Scientist: The target is an ArsR family transcriptional regulator from Paracoccaceae: MDRDQTAPPRPGARFDPGGTSEAAMQAASFLKALAHEGRLEILCQLIDGERSVTELEERLQMPQSKVSQLLMRLRAERIVEARRDGRNVLYRIERPEIAEVIAVLRRSFCQV

The starting design is a 73-residue minibinder: DGVKRLFREGLRGLREMVRMGRRKDPRKARRLERKLRRIEEILNAAEALSPEDIAEIFRRAVKLAKELEKLLA

Where do they meet?

Colleague: The binder's first and third helices cover a largely hydrophobic surface, including target Phe30, Leu31, Val101 and Val104. Binder Arg5, Glu9 and Glu69 form salt bridges with target Glu97, Arg95 and Lys32, respectively. All structures and outcomes here are computed, not measured. Each replacement is made in the best binder so far, the template.

Scientist: Will the target be bound less tightly with tryptophan in place of Arg23?

Colleague: Yes, far less tightly, the prediction says. No reliable binding arrangement emerges. Arg23, in the first helix, has no steady target contact, so contacts don't explain this.

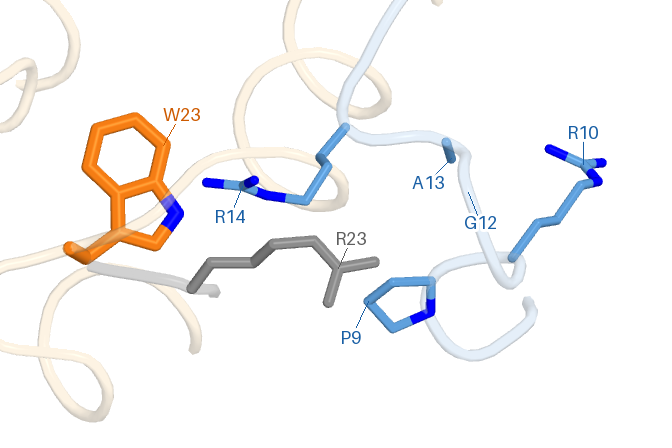
Tryptophan in place of Arg23, overlaid on the template near target Pro9 and Arg14, with the old side chain gray, the new orange and the target blue. Here and below, any dashes link polar atoms that lie close in one sampled model; the description keeps to bonds found in a majority of the models.

Scientist: Does the design with phenylalanine in place of Leu6 and aspartate in place of Glu40 bind less well?

Colleague: Yes, much less well, as modelled. Leu6 nestles against target Phe30, Glu97 and Ile98; the ring trades Ile98 for Val101 and may be too bulky. Position 40 touches nothing on the target, but could share the blame.

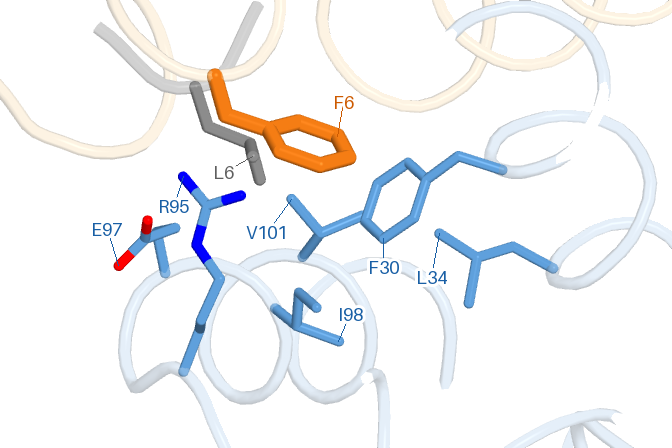
Phenylalanine in place of Leu6, beside target Phe30, Ile98 and Val101.

Scientist: Summarise the consequence of methionine in place of Pro51.

Colleague: Reduced predicted binding. Methionine keeps proline's contact with target Val104 and adds Arg107, but binder Ala65 loses target Ala28. Proline may help seat the third helix.

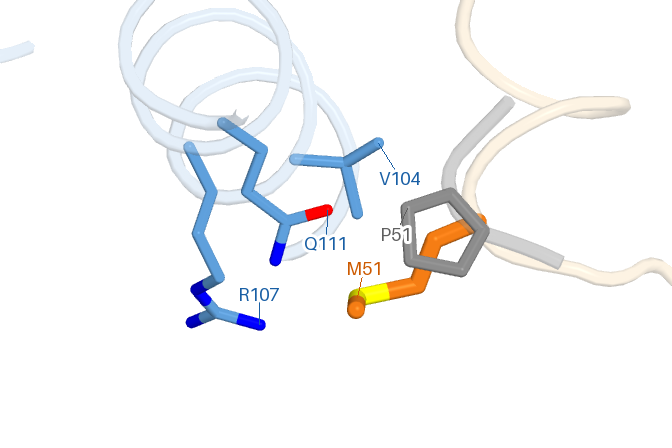
Methionine in place of Pro51, near target Val104 and Arg107.

Scientist: Does phenylalanine in place of Leu6, with methionine in place of Leu14, compromise binding?

Colleague: Yes, severely, and the predicted placement is uncertain. Leu14 normally rests against target Leu31, so two hydrophobic contacts are altered at once, and their effects can't be separated.

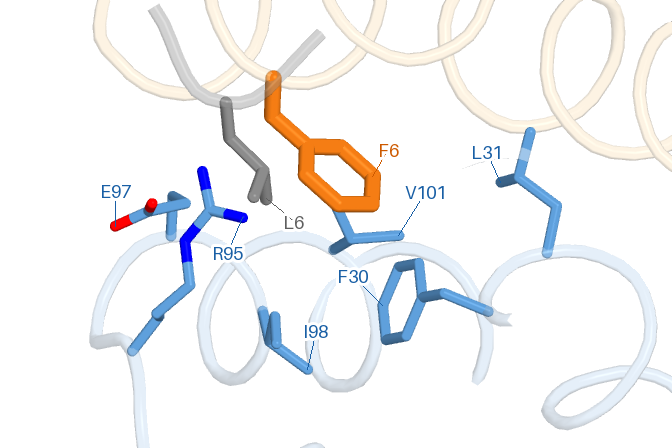
Phenylalanine in place of Leu6, near target Phe30 and Leu31.

Scientist: Do serines in place of Leu6 and Arg37 make the association less stable?

Colleague: Yes, far less stable in the prediction, with no dependable pose. Small, polar serine probably can't fill leucine's space, though Arg37, outside the interface, also changes.

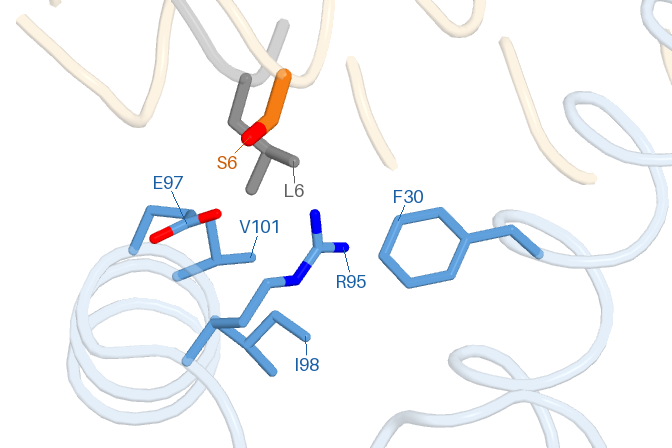
Serine in place of Leu6, near target Phe30 and Ile98.

Scientist: Tell me if histidine in place of Glu9, with leucine in place of Arg23, compromises binding.

Colleague: Yes, predicted binding suffers greatly, and the pose is unsettled. Histidine lacks the negative charge that pairs Glu9 with target Arg95, but replacing Arg23 alone is already costly.

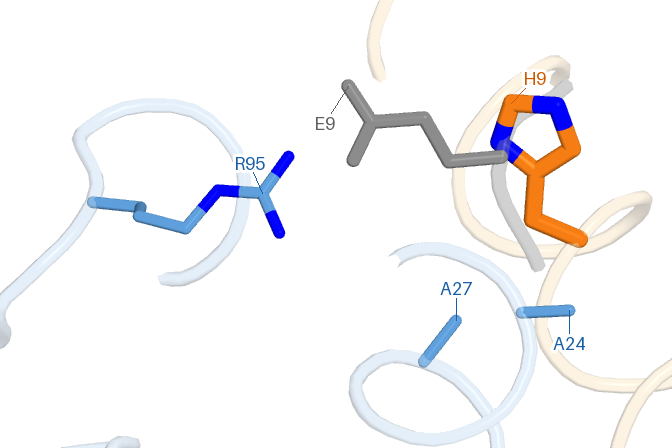
Histidine in place of Glu9, near target Arg95.

Scientist: Is binding less tight with leucine in place of Ile54?

Colleague: Yes, it's predicted to be far looser, without a convincing pose. Ile54 packs against target Val101 and Val104. Leucine is the same size but branches farther out, so shape seems to matter here.

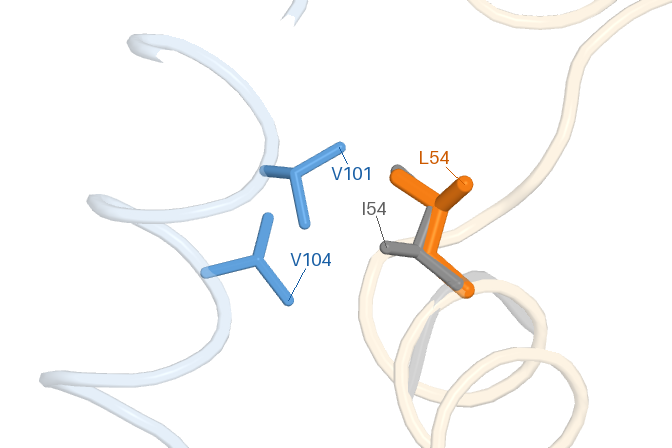
Leucine in place of Ile54, overlaid on the template beside target Val101 and Val104.

Scientist: Does the design with histidine in place of Arg12 and alanine in place of Glu69 bind less well?

Colleague: Yes, far less well by prediction, and its position is uncertain. Glu69 touches target Ala28 and pairs with Lys32; alanine cannot make that salt bridge. That's a plausible cause, since Arg12 has no lasting contact, but it isn't isolated.

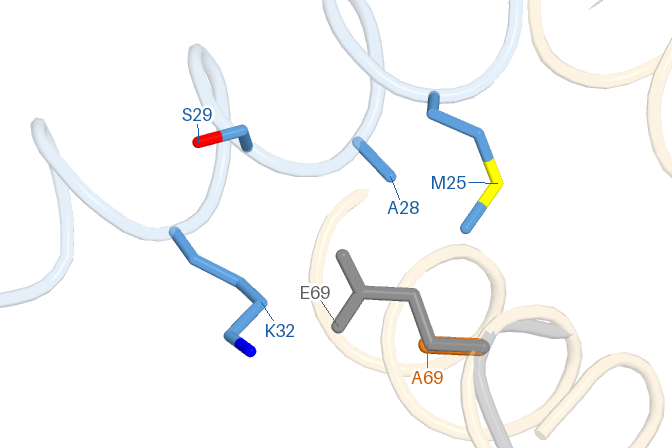
Alanine in place of Glu69, overlaid on the template near target Ala28 and Lys32.

Scientist: Summarise the effect of glutamines in place of Leu6 and Arg12.

Colleague: Sharply reduced predicted binding, with no clear pose. A polar amide probably suits target Phe30 and Ile98 poorly, although the Arg12 replacement may contribute.

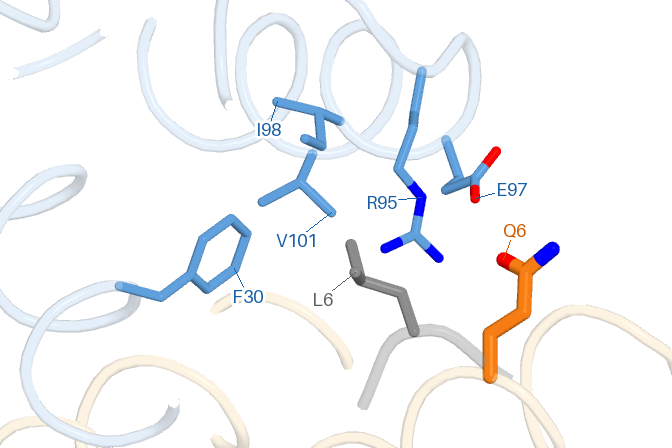
Glutamine in place of Leu6, overlaid on the template near target Phe30 and Ile98.

Scientist: Does lysine in place of Arg5, with phenylalanine in place of Arg19, compromise binding?

Colleague: Yes, heavily, as computed. Lysine keeps the charge but loses arginine's salt bridge to target Glu97, while also leaving the like-charged target Arg95. Position 19 makes no steady contact either way. The binder shifts, and its Ala65 loses target Ala28.

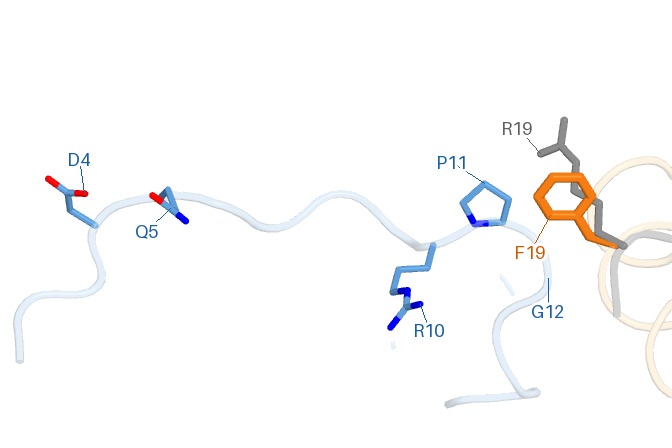
Phenylalanine in place of Arg19, near target Arg10 and Pro11.

Scientist: Do aspartate in place of Glu16 and methionine in place of Ala55 destabilise the association?

Colleague: No, predicted stability is about the same. Shorter aspartate only grazes target Thr20, where glutamate packs, and Ala24. Methionine lies against target Val104, Leu105 and Ser108, where alanine just brushes Val104. Loss and gain may cancel, and the template stays.

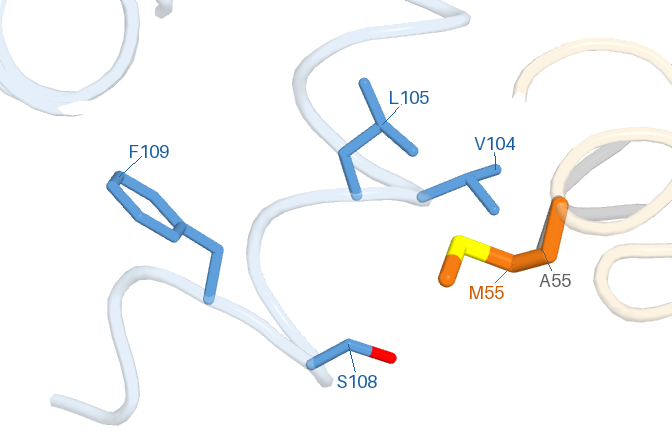
Methionine in place of Ala55, beside target Val104, Leu105 and Ser108.

Scientist: Tell me if glutamate in place of Leu14, with phenylalanine in place of Glu40, compromises binding.

Colleague: Yes, badly, in a prediction that finds no trustworthy pose. Burying a charge against target Leu31 would be costly, though position 40, in the second helix, changes too.

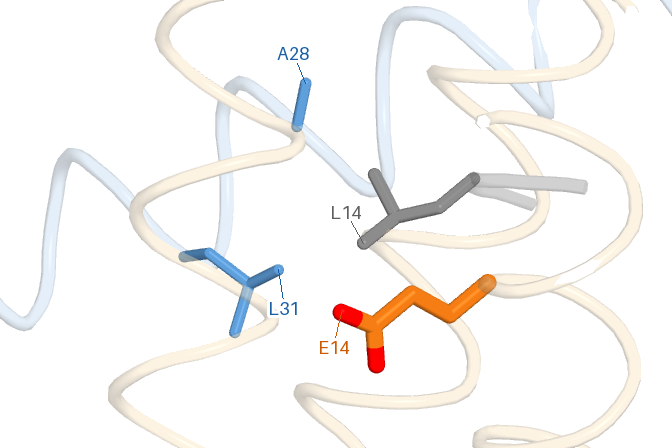
Glutamate in place of Leu14, overlaid on the template near target Ala28 and Leu31.

Scientist: Will the target be held less tightly with leucine in place of Pro51?

Colleague: Yes, much less tightly, and the modelled placement is doubtful. Both longer side chains fare worse than proline beside target Val104, suggesting its compact ring or backbone constraint matters.

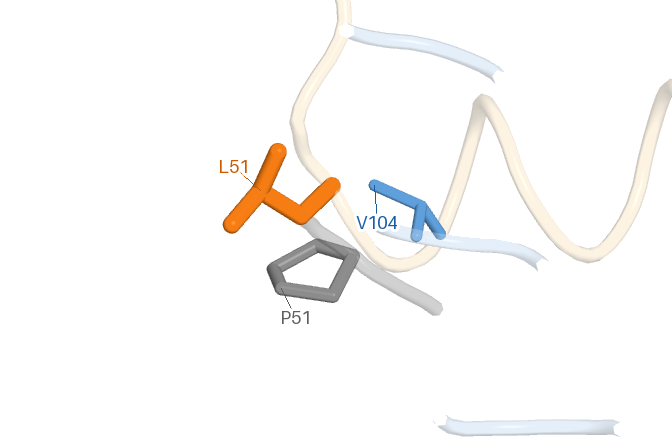
Leucine in place of Pro51, near target Val104.

Scientist: Does the design with tyrosine in place of Leu6 bind less well?

Colleague: Yes, far less well, with no firm predicted pose. This replacement stands alone, so position 6 itself is sensitive. With the earlier designs, it suggests the space by target Phe30 suits a medium-sized aliphatic side chain.

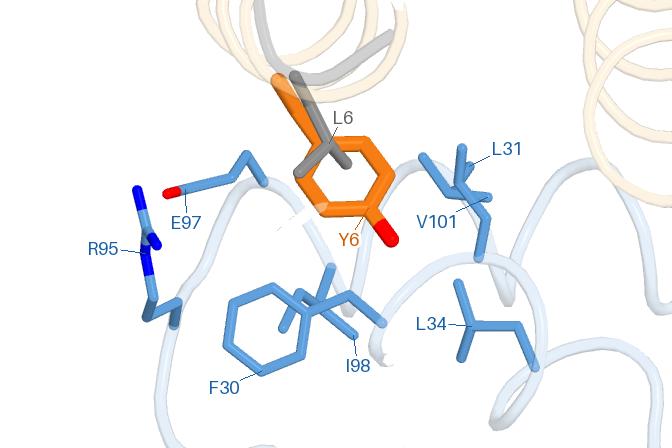
Tyrosine in place of Leu6, near target Phe30 and Ile98.

Scientist: Summarise the result of glutamate in place of Met20 and phenylalanine in place of Arg23.

Colleague: Greatly reduced predicted binding, and an unresolved pose. Glutamate puts a charge where Met20 meets target Ser21. However, every design with a hydrophobic residue at 23 fares badly, so either replacement could be responsible.

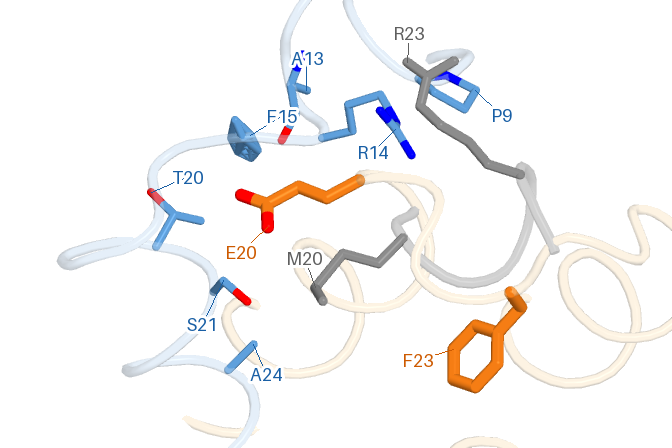
Glutamate in place of Met20 and phenylalanine in place of Arg23, overlaid on the template near target Phe15 and Ser21.

Scientist: Do serine in place of Asp1 and alanine in place of Lys63 compromise binding?

Colleague: No, they're a predicted improvement, and this becomes the template. Neither the terminal position nor the third-helix one holds a target contact before or after, so the interface offers no explanation.

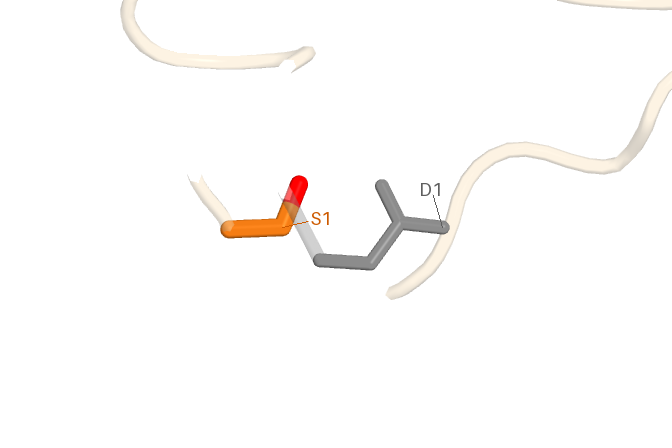
Serine in place of Asp1, with no target residue close enough to draw.

Scientist: Do glycine in place of Glu41 and valine in place of Ala55 make the association less stable?

Colleague: No, it's predicted to be more stable, and both carry forward. Valine lightly touches target Val104 and Ser108, where alanine grazes Val104 and Leu105. Position 41 stays out of contact, while binder Met20 gains packing against target Ser21. Neither replacement can take sole credit.

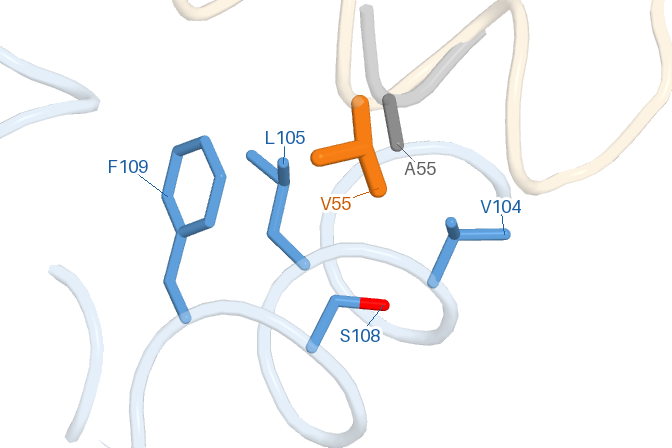
Valine in place of Ala55, near target Val104, Leu105 and Ser108.

Scientist: Tell me if leucine in place of Gly10 compromises binding.

Colleague: It doesn't; it strengthens predicted binding and joins the template. Glycine hardly reaches target Ala27, whereas leucine packs against Phe15, Ala27, Phe30 and Leu31. Binder Phe58 also gains contact with target Leu31. Leucine probably fills a hydrophobic gap, and it favors the first helix more than glycine does.

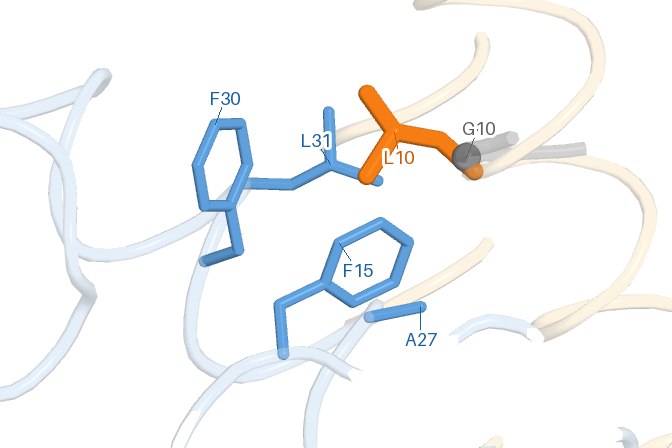
Leucine in place of Gly10, among target Phe15, Ala27, Phe30 and Leu31.

Scientist: Will binding be less tight with arginine in place of Lys35 and glutamate in place of Arg37?

Colleague: No, about equally tight, as predicted. Both second-helix positions stay clear of the target, and the template is unchanged.

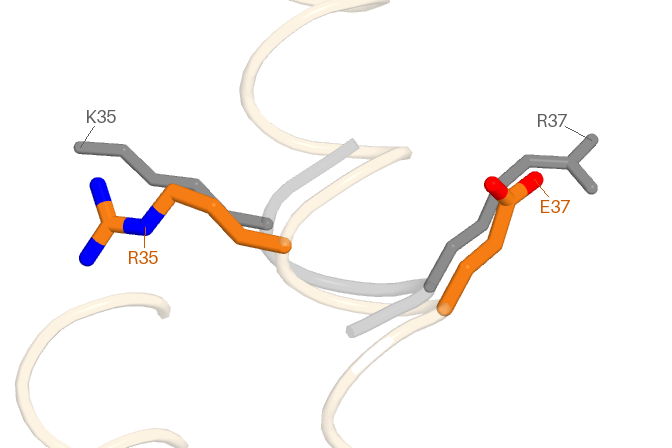
Arginine in place of Lys35 and glutamate in place of Arg37, with no target residue close enough to draw.

Scientist: Which design is best overall?

Colleague: The one carrying Ser1, Leu10, Gly41, Val55 and Ala63. It is predicted to bind far better than the start, with a confidently modelled interface: SGVKRLFRELLRGLREMVRMGRRKDPRKARRLERKLRRIEGILNAAEALSPEDIVEIFRRAVALAKELEKLLA

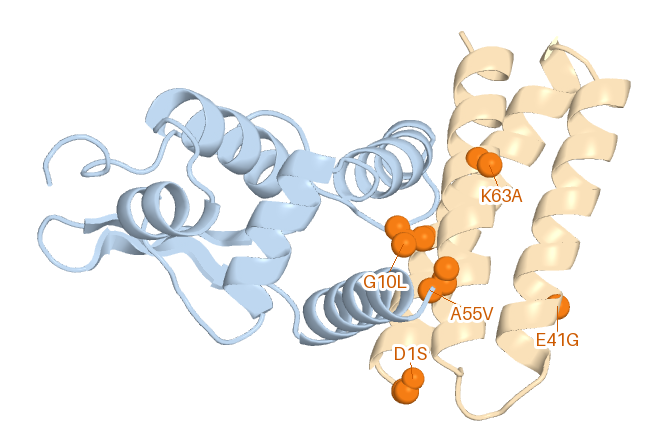
The final complex, with the target pale blue, the binder pale orange and the replaced side chains as orange spheres.

Scientist: What does this target want from a binder?

Colleague: The predictions favor closely fitted hydrophobic side chains. From the first helix, leucines at 6, 10 and 14 cover the patch around target Phe30 and Leu31, flanked by Val3, Met17 and Met20. From the third, Ile54 meets target Val101 and Val104, while Phe58, Ala61 and Val62 gather around target Leu31, though those three are never varied. At the edges, binder glutamates at 9 and 69 pair with target Arg95 and Lys32.

The predictions favor keeping Pro51 and Arg23, while position 55 accommodates larger hydrophobic residues. They disfavor rings at 6, leucine at 54 and, less certainly because those replacements come in pairs, polar residues at 6 or 14 and loss of the salt bridges.